Engineer: The target is a STAS/SEC14 domain-containing protein from Bacillaceae: MIKELPISEKEIVAFEAQETLTEEEFQQVAETVKSRINKYENVRLMIVLPHFVFRKVTTIESRISFLKDHLGYIEKLGLVGDEDQKLFDAVSKIVDMASDTDIRRFTLSEQEKAKEWIAE

The starting design is an 89-residue minibinder: QSEDDEAAEFFGYHKEFFEAFEEAIEAEFDEELEELERNGGSEEAIEELEREREEFMREFEPVMENLLEDLAELFEEFRRRRRRRRRRR

Structure prediction before any mutation:
Amino acid sequence: MIKELPISEKEIVAFEAQETLTEEEFQQVAETVKSRINKYENVRLMIVLPHFVFRKVTTIESRISFLKDHLGYIEKLGLVGDEDQKLFDAVSKIVDMASDTDIRRFTLSEQEKAKEWIAE
Amino acid sequence: QSEDDEAAEFFGYHKEFFEAFEEAIEAEFDEELEELERNGGSEEAIEELEREREEFMREFEPVMENLLEDLAELFEEFRRRRRRRRRRR
Repeated sequence: MIKELPISEKEIVAFEAQETLTEEEFQQVAETVKSRINKYENVRLMIVLPHFVFRKVTTIESRISFLKDHLGYIEKLGLVGDEDQKLFDAVSKIVDMASDTDIRRFTLSEQEKAKEWIAE
Repeated sequence: QSEDDEAAEFFGYHKEFFEAFEEAIEAEFDEELEELERNGGSEEAIEELEREREEFMREFEPVMENLLEDLAELFEEFRRRRRRRRRRR
């Protein structure tokens, strides 16, 4: 189950999920992001994932393809959760080399900090 | 020249990313195994989890290769866009 957050308006897209996104939930987020890109050209994305289990991600190739096609339109990407730091560091290096996207990780206790950063 | 150096650097990140990903997934499976044992899981349930781990890692390797190949294409496109922006300045 996912919930769009109150800060999610205009060029900001923000969702909270209780666990790893299902394919249907991912498509909902993806459609929202595409819609906002069409209206605002560049968007900011914030995802809160308190119980993320990476190995439970389904349809990984299509999710990666979505990021490949749209990463250039994502100005900021905020990940709020307690995921593995080494994996995040590796992903961040790749994103930094392949885009202008500013990607940051926040712990669950730092969610207000993430909201302030995404709006800057 | 500098293109060759940048390509070599990017392929170095390929290995680093793959290793970090494997470590994270193995840790997730290890945590699930510990939970299963703590809750009195059967030997059959443990063997099933180990089969799931092996199958996941086998299936995900080509996905990872495709991801890094796609990101390499993005890297080249991104560098081309930066060169165009500099000329317009």

How does it sit on the target?

Analyst: The binder has two helices, but the predictions find no convincing placement for them. Everything I say about structures and binding is computed, not measured. Each mutant is compared with the reference, the best design so far, and residues belong to the binder unless I assign them to the target.

Engineer: Would the Asn66Arg mutant bind less well than the starting design?

Analyst: No, it is predicted to bind better, and becomes the reference. The binder now takes a defined position, with Arg66 on helix 2 lying against target Glu61 and forming a salt bridge. A long, positive side chain plausibly supplies an anchor that short, neutral asparagine cannot.

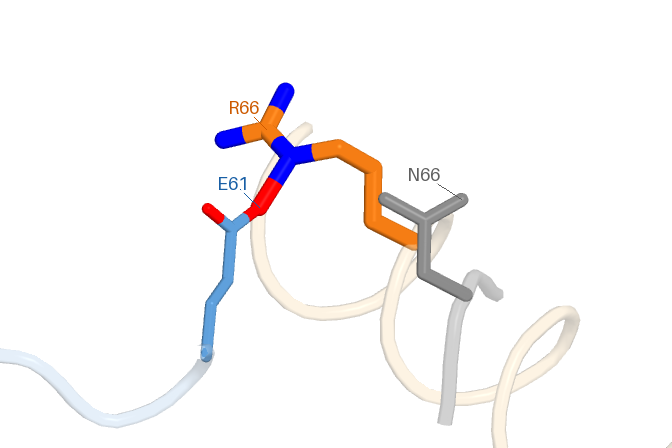
Asn66Arg beside target Glu61, with the old side chain gray, the new one orange and target residues blue. Only one of the repeated predictions is pictured each time, with dashes for its possible hydrogen bonds; the text follows the consensus of the predictions, so the two can differ.

Engineer: How does Tyr13Glu + Glu28Leu compare with that reference?

Analyst: It falls short in predicted affinity, with no reliable placement. On helix 1 of the reference, Tyr13 rests on target Lys93 and Met97, while Glu28 hydrogen-bonds to the backbone of target Phe54 and Arg55. Leucine's side chain cannot make those bonds, though either change could be responsible.

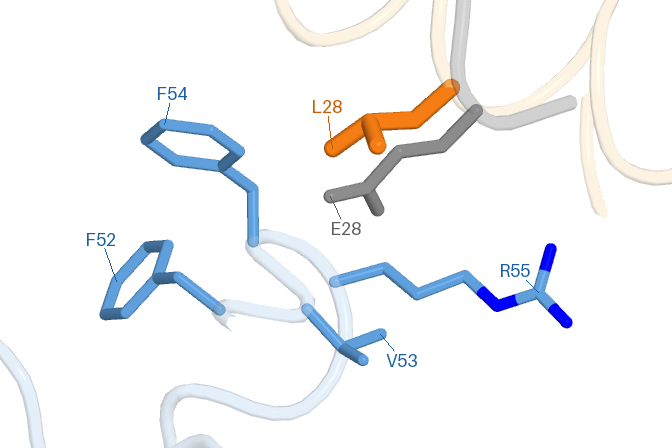
Glu28Leu, overlaid on the earlier design's pose, near target Val53, Phe54 and Arg55.

Engineer: I'm deciding whether to order Glu23Leu + Glu52Ser + Arg66Leu + Arg82Gln. Better or worse?

Analyst: Far worse; predicted binding drops and the pose becomes uncertain. The leucines remove two salt bridges, Glu23 to target Lys86 and Arg66 to target Glu61. Those are the likelier causes, since Glu52 and Arg82 have little or no contact to lose.

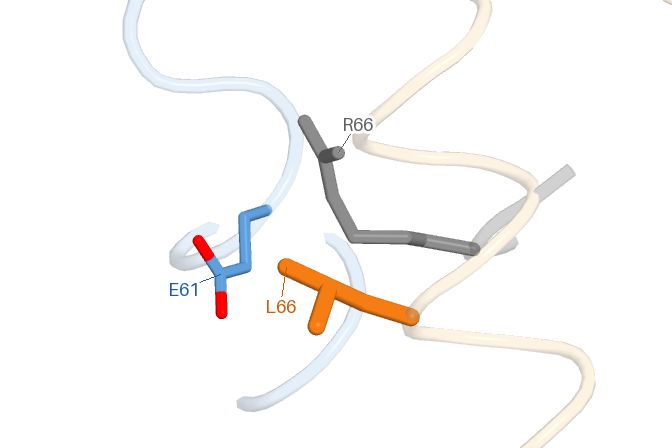
Arg66Leu beside target Glu61.

Engineer: Is Leu71Phe + Phe78Tyr a gain or a loss, in your view?

Analyst: A large predicted gain, and both changes carry forward. On helix 2, Leu71 only grazes target Ile64, whereas the larger phenylalanine settles against target Ile64, Lys68 and Ile94. Tyr78 keeps the ring's packing along target residues 97 to 100 and adds hydrogen bonds to the target's Ser99 backbone and Asp100. Fuller packing and the new hydroxyl may both help.

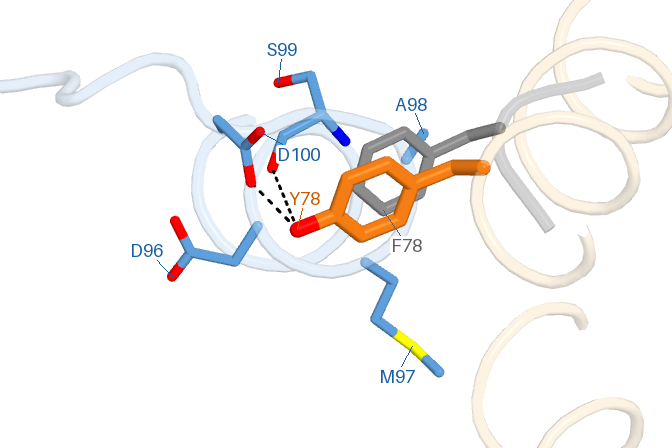
Phe78Tyr beside target Met97, Ala98, Ser99 and Asp100.

Engineer: Consider Phe17Lys + Phe29Asp + Glu32Gln + Tyr78His. Does it raise, lower or preserve binding?

Analyst: It lowers predicted binding sharply, leaving no dependable pose. Lysine puts a charge where Phe17 meets the target's hydrophobic Leu87, Val91 and Ile94, which is probably costly. The mutant also replaces two partners of target Arg55, Phe29 and Glu32, and the hydrogen-bonding Tyr78, so the blame cannot be divided.

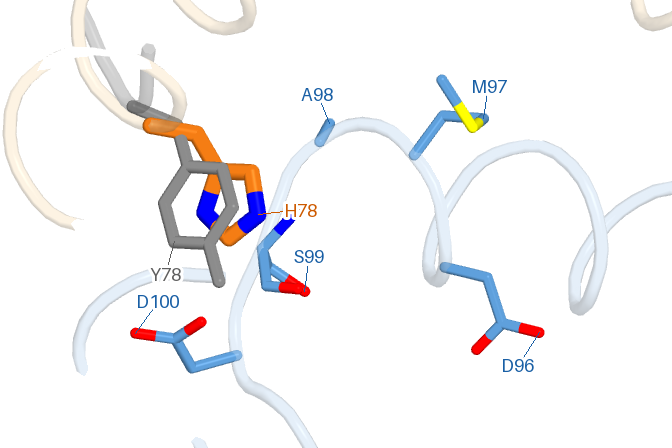
Tyr78His beside target Met97, Ala98, Ser99 and Asp100.

Engineer: Is binding better after Phe60Asn + Phe75Val, or not?

Analyst: No, it is predicted to be worse. Position 60 gives up a faint contact with target Val57. Val75 still meets target Met97 and adds Ala98 beside it, while Phe21 loses target Ile60. This pair alone cannot tell us which ring matters.

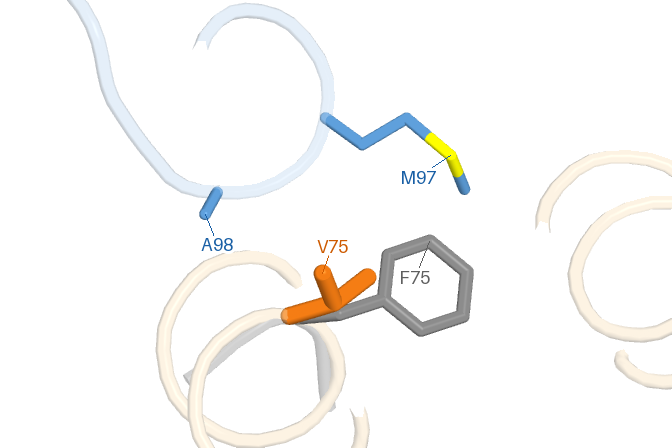
Phe75Val beside target Met97 and Ala98.

Engineer: Would Glu6Met + Phe10Ser + Glu23Asn + Leu67Ala bind less well than the reference?

Analyst: Yes, far less well, by prediction. All three helix 1 positions disengage: 6 from target Met97, 10 from target Ile94 and Met97, and 23 from its salt bridge with target Lys86. Ala67 still touches target Ile64. Tyr13 and Glu16 also lose target Lys93, suggesting that helix 1 loosens broadly.

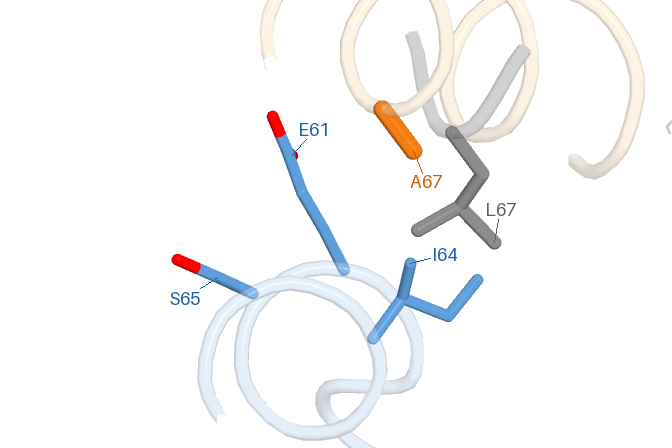
Leu67Ala near target Glu61, Ile64 and Ser65.

Engineer: How does Phe21Leu + Glu23Asp + Phe29Arg + Arg85Gln compare in affinity?

Analyst: It is expected to fall short of the reference. Leu21 keeps target Phe54 and Leu87 but misses target Ile60, and the shorter Asp23 loses the bridge to target Lys86. Arg29 places a positive charge near target Arg55, where a ring used to lie, and probably repels it. Position 85 loses only a marginal contact.

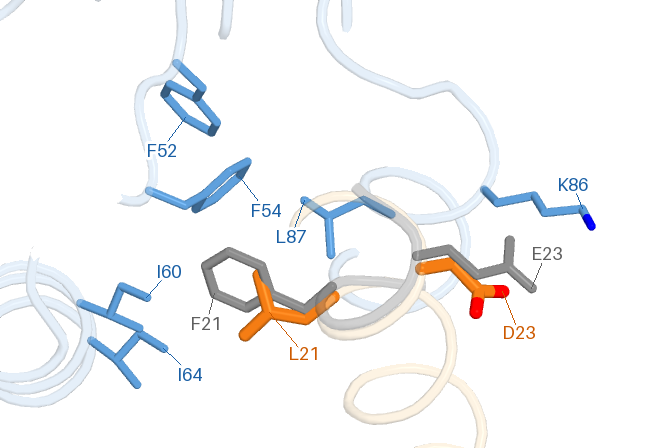
Phe21Leu + Glu23Asp near target Phe54, Ile60, Lys86 and Leu87.

Engineer: If I order Ala20Gly + Phe75Tyr, should I expect better or worse binding?

Analyst: Much worse, according to the predictions. Ala20's methyl group sits against target Lys86 and Leu87; glycine loses those contacts and can also destabilize a helix. Tyr75 retains target Met97. That points toward position 20, without clearing the tyrosine.

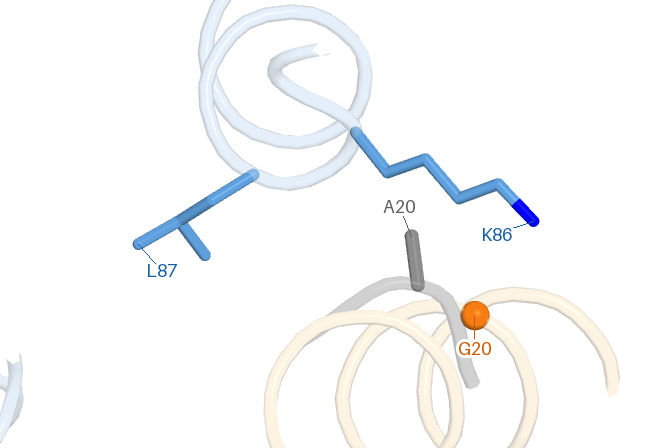
Ala20Gly beside target Lys86 and Leu87.

Engineer: Is Phe60Asn alone a gain or a loss?

Analyst: Seemingly neither; predicted binding is about the same, and the reference stays. Both side chains merely brush target Val57, so this ring appears dispensable here.

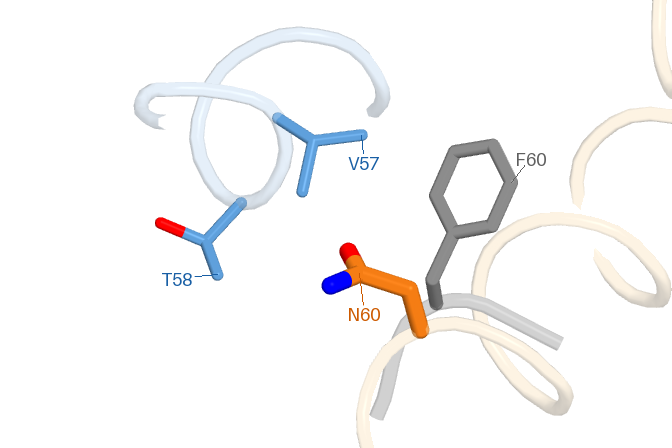
Phe60Asn near target Val57 and Thr58.

Engineer: Consider Phe17Leu + Arg81Gln. What happens to binding?

Analyst: Predicted binding falls. Leu17 keeps target Ile94 and picks up target Ala90, but loses the target's Leu87 and Val91. Position 81 makes no lasting contact either way. I infer that this patch prefers phenylalanine's breadth to a smaller hydrophobic group.

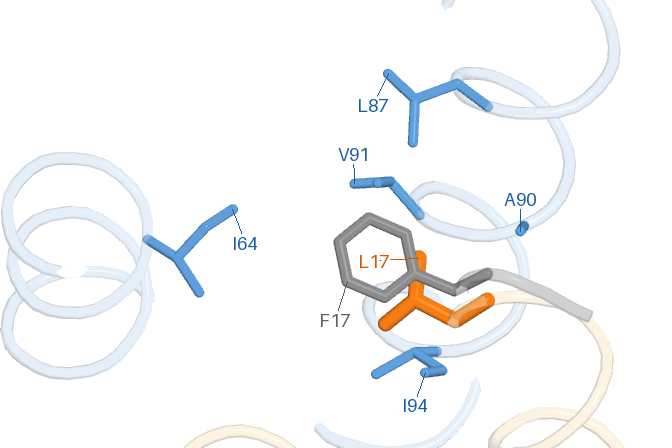
Phe17Leu among target Leu87, Ala90, Val91 and Ile94.

Engineer: Is binding better after Phe75Val alone?

Analyst: No, it is modelled as worse, which suggests valine also caused the loss when paired with Phe60Asn. Val75 touches target Met97 and Ala98, and phenylalanine only the former, so these contacts don't explain it. Phe17 does lose target Leu87, perhaps reflecting a shift in fit.

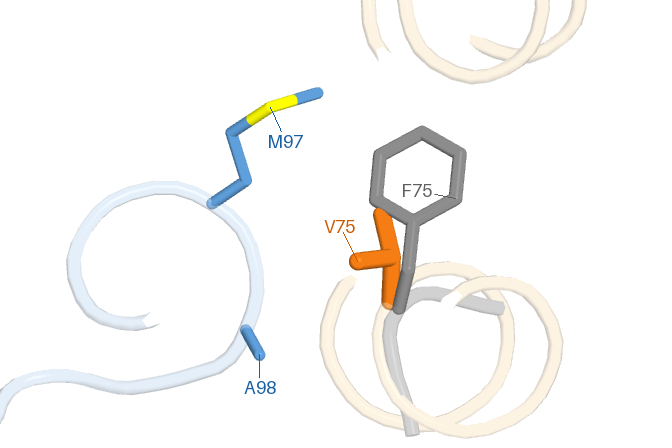
Phe75Val on its own, beside target Met97 and Ala98.

Engineer: Would Leu74Met bind less well?

Analyst: No, about as well in the predictions, so the reference is unchanged. Methionine keeps leucine's contact with target Ala98 and reaches target Lys68, which also gains a salt bridge from Asp70. Extra contacts need not bring an advantage.

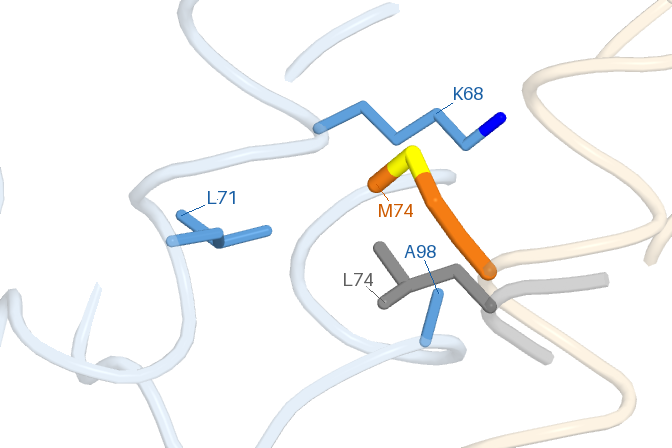
Leu74Met near target Lys68, Leu71 and Ala98.

Engineer: I would like to know how Tyr13Glu compares by itself.

Analyst: It falls far short of the reference in predicted affinity. Glu13 keeps target Met97 but loses target Lys93, despite their opposite charges, and Phe17 loses target Leu87 and Val91. Another acid among the binder's Glu9 and Glu16 may disturb this stretch of helix.

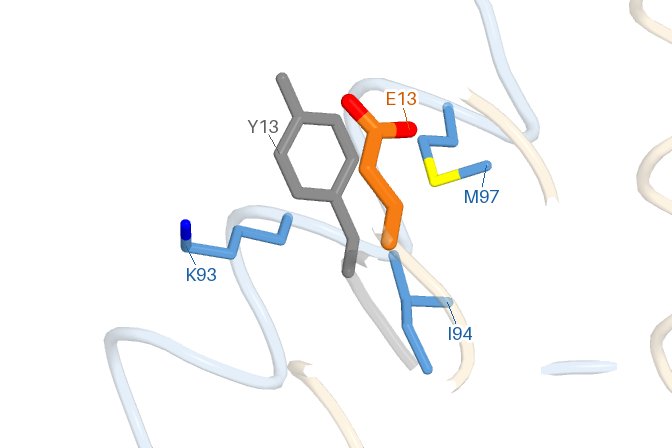
Tyr13Glu near target Lys93, Ile94 and Met97.

Engineer: I'm weighing an order for Phe29Trp + Glu32Trp + Leu49Trp + Glu59Trp. Better or worse?

Analyst: Worse; computed binding drops steeply. Trp29 and Trp32 both lie against target Arg55, but Glu32's salt bridge is gone, although Glu28 gains one. Trp49 finds no stable partner, and Trp59 only skims target Val57, where glutamate packed. Bulk seems a poor substitute for the original fit around this target loop.

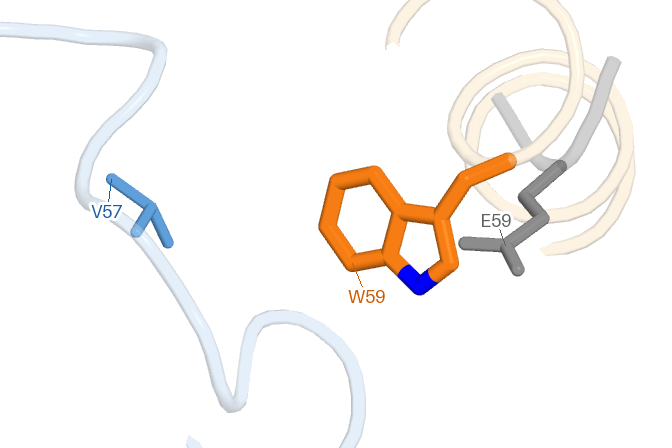
Glu59Trp beside target Val57.

Engineer: Is Ala24Gly + Leu67Val + Leu74Met + Arg79Gln a gain or a loss?

Analyst: A predicted gain, and this mutant becomes the reference. Leu67 meets only target Ile64, whereas Val67 also meets target Ile60 and Glu61. Gly24 lightly touches target Phe54, Met74 again reaches target Lys68, and position 79 stays out of contact. Smaller side chains may let the helices sit closer. Leu74Met was neutral alone, and the others cannot be separated.

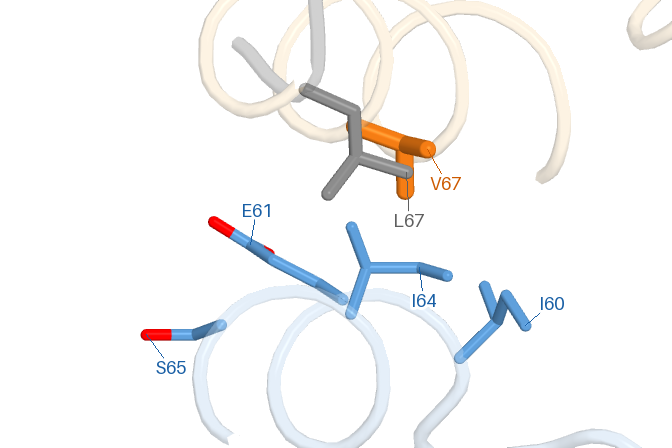
Leu67Val near target Ile60, Glu61 and Ile64.

Engineer: Consider His14Met + Phe56Asn. Does it raise, lower or preserve binding?

Analyst: It raises predicted binding, and both changes are kept. Asn56 stays against target Arg55 and adds a hydrogen bond to its backbone, which a phenyl ring cannot offer. Met14 just reaches target Ile94, where histidine had no consistent contact. The hydrogen bond is a plausible reason, since loops often expose backbone groups, but neither change is isolated.

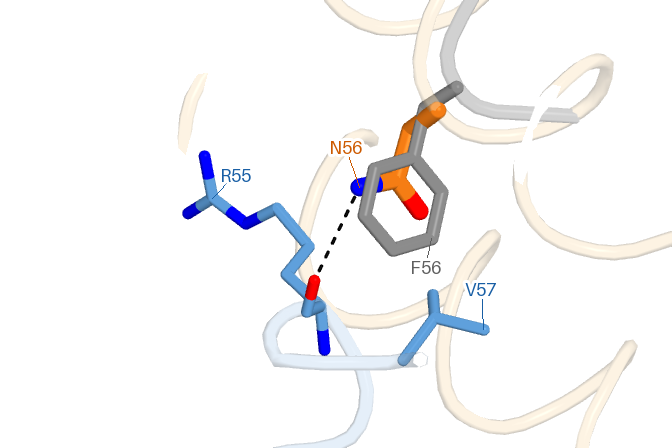
Phe56Asn near target Arg55 and Val57.

Engineer: Is binding better after Glu6Ile + Tyr13Asn, or not?

Analyst: Not better; it is predicted to be about unchanged, and the pair is not kept. Ile6 has less contact with target Met97, while Asn13 loses that residue but holds target Lys93. In this background the ring at 13 seems replaceable, so glutamate's trouble may have been its charge.

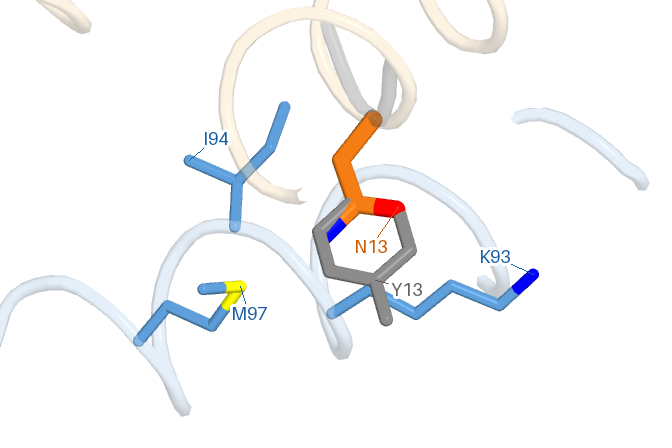
Tyr13Asn near target Lys93, Ile94 and Met97.

Engineer: Which design is best overall?

Analyst: The one carrying His14Met + Ala24Gly + Phe56Asn + Asn66Arg + Leu67Val + Leu71Phe + Leu74Met + Phe78Tyr + Arg79Gln. It has a confidently modelled interface and is predicted to bind far better than the start.

Its sequence is: QSEDDEAAEFFGYMKEFFEAFEEGIEAEFDEELEELERNGGSEEAIEELEREREENMREFEPVMERVLEDFAEMFEEYQRRRRRRRRRR

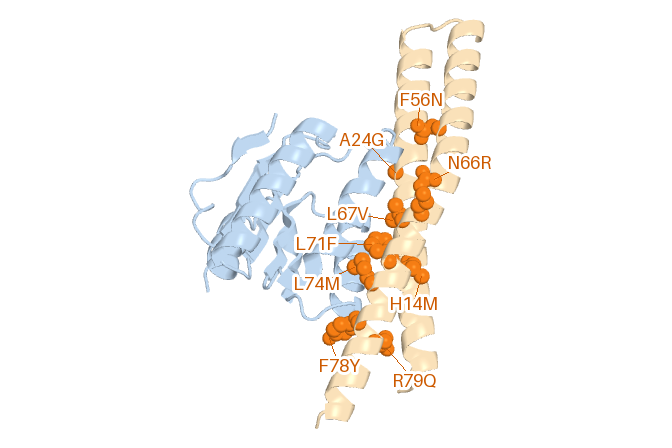
The whole final complex, with the target pale blue, the binder pale orange and side chains that differ from the start as orange spheres.

Engineer: What does this target want from a binder?

Analyst: The predictions favor a hydrophobic center built from both helices. Phe17 and Phe21 cover the target surface around Ile60 and Leu87, Phe71 spans target Ile64 and Ile94, and Phe10 and Phe75 meet target Met97. Compact side chains fit alongside, with Ala20 against target Lys86 and Leu87, and Val67 against target Glu61 and Ile64.

Around that center, they favor complementary charges: Arg66 for target Glu61, Arg85 for target Asp100, and glutamates at 16, 23, 32 and 73 for target Lys93, Lys86, Arg55 and Lys68, respectively. The target's loops take hydrogen bonds, with Glu28 and Asn56 reaching the backbone around target Arg55, and Tyr78 reaching target Asp100. Among the gains, only Arg66 is established by a single change.

The predictions argue against valine at 75, glutamate at 13 and, probably, a smaller or charged residue at 17. With less certainty, because the changes come in groups, they disfavor removing salt bridges, glycine at 20, and positive charge or clustered tryptophans near target Arg55. There is more latitude at 60, which tolerates asparagine, and at 74, where leucine and methionine serve about equally.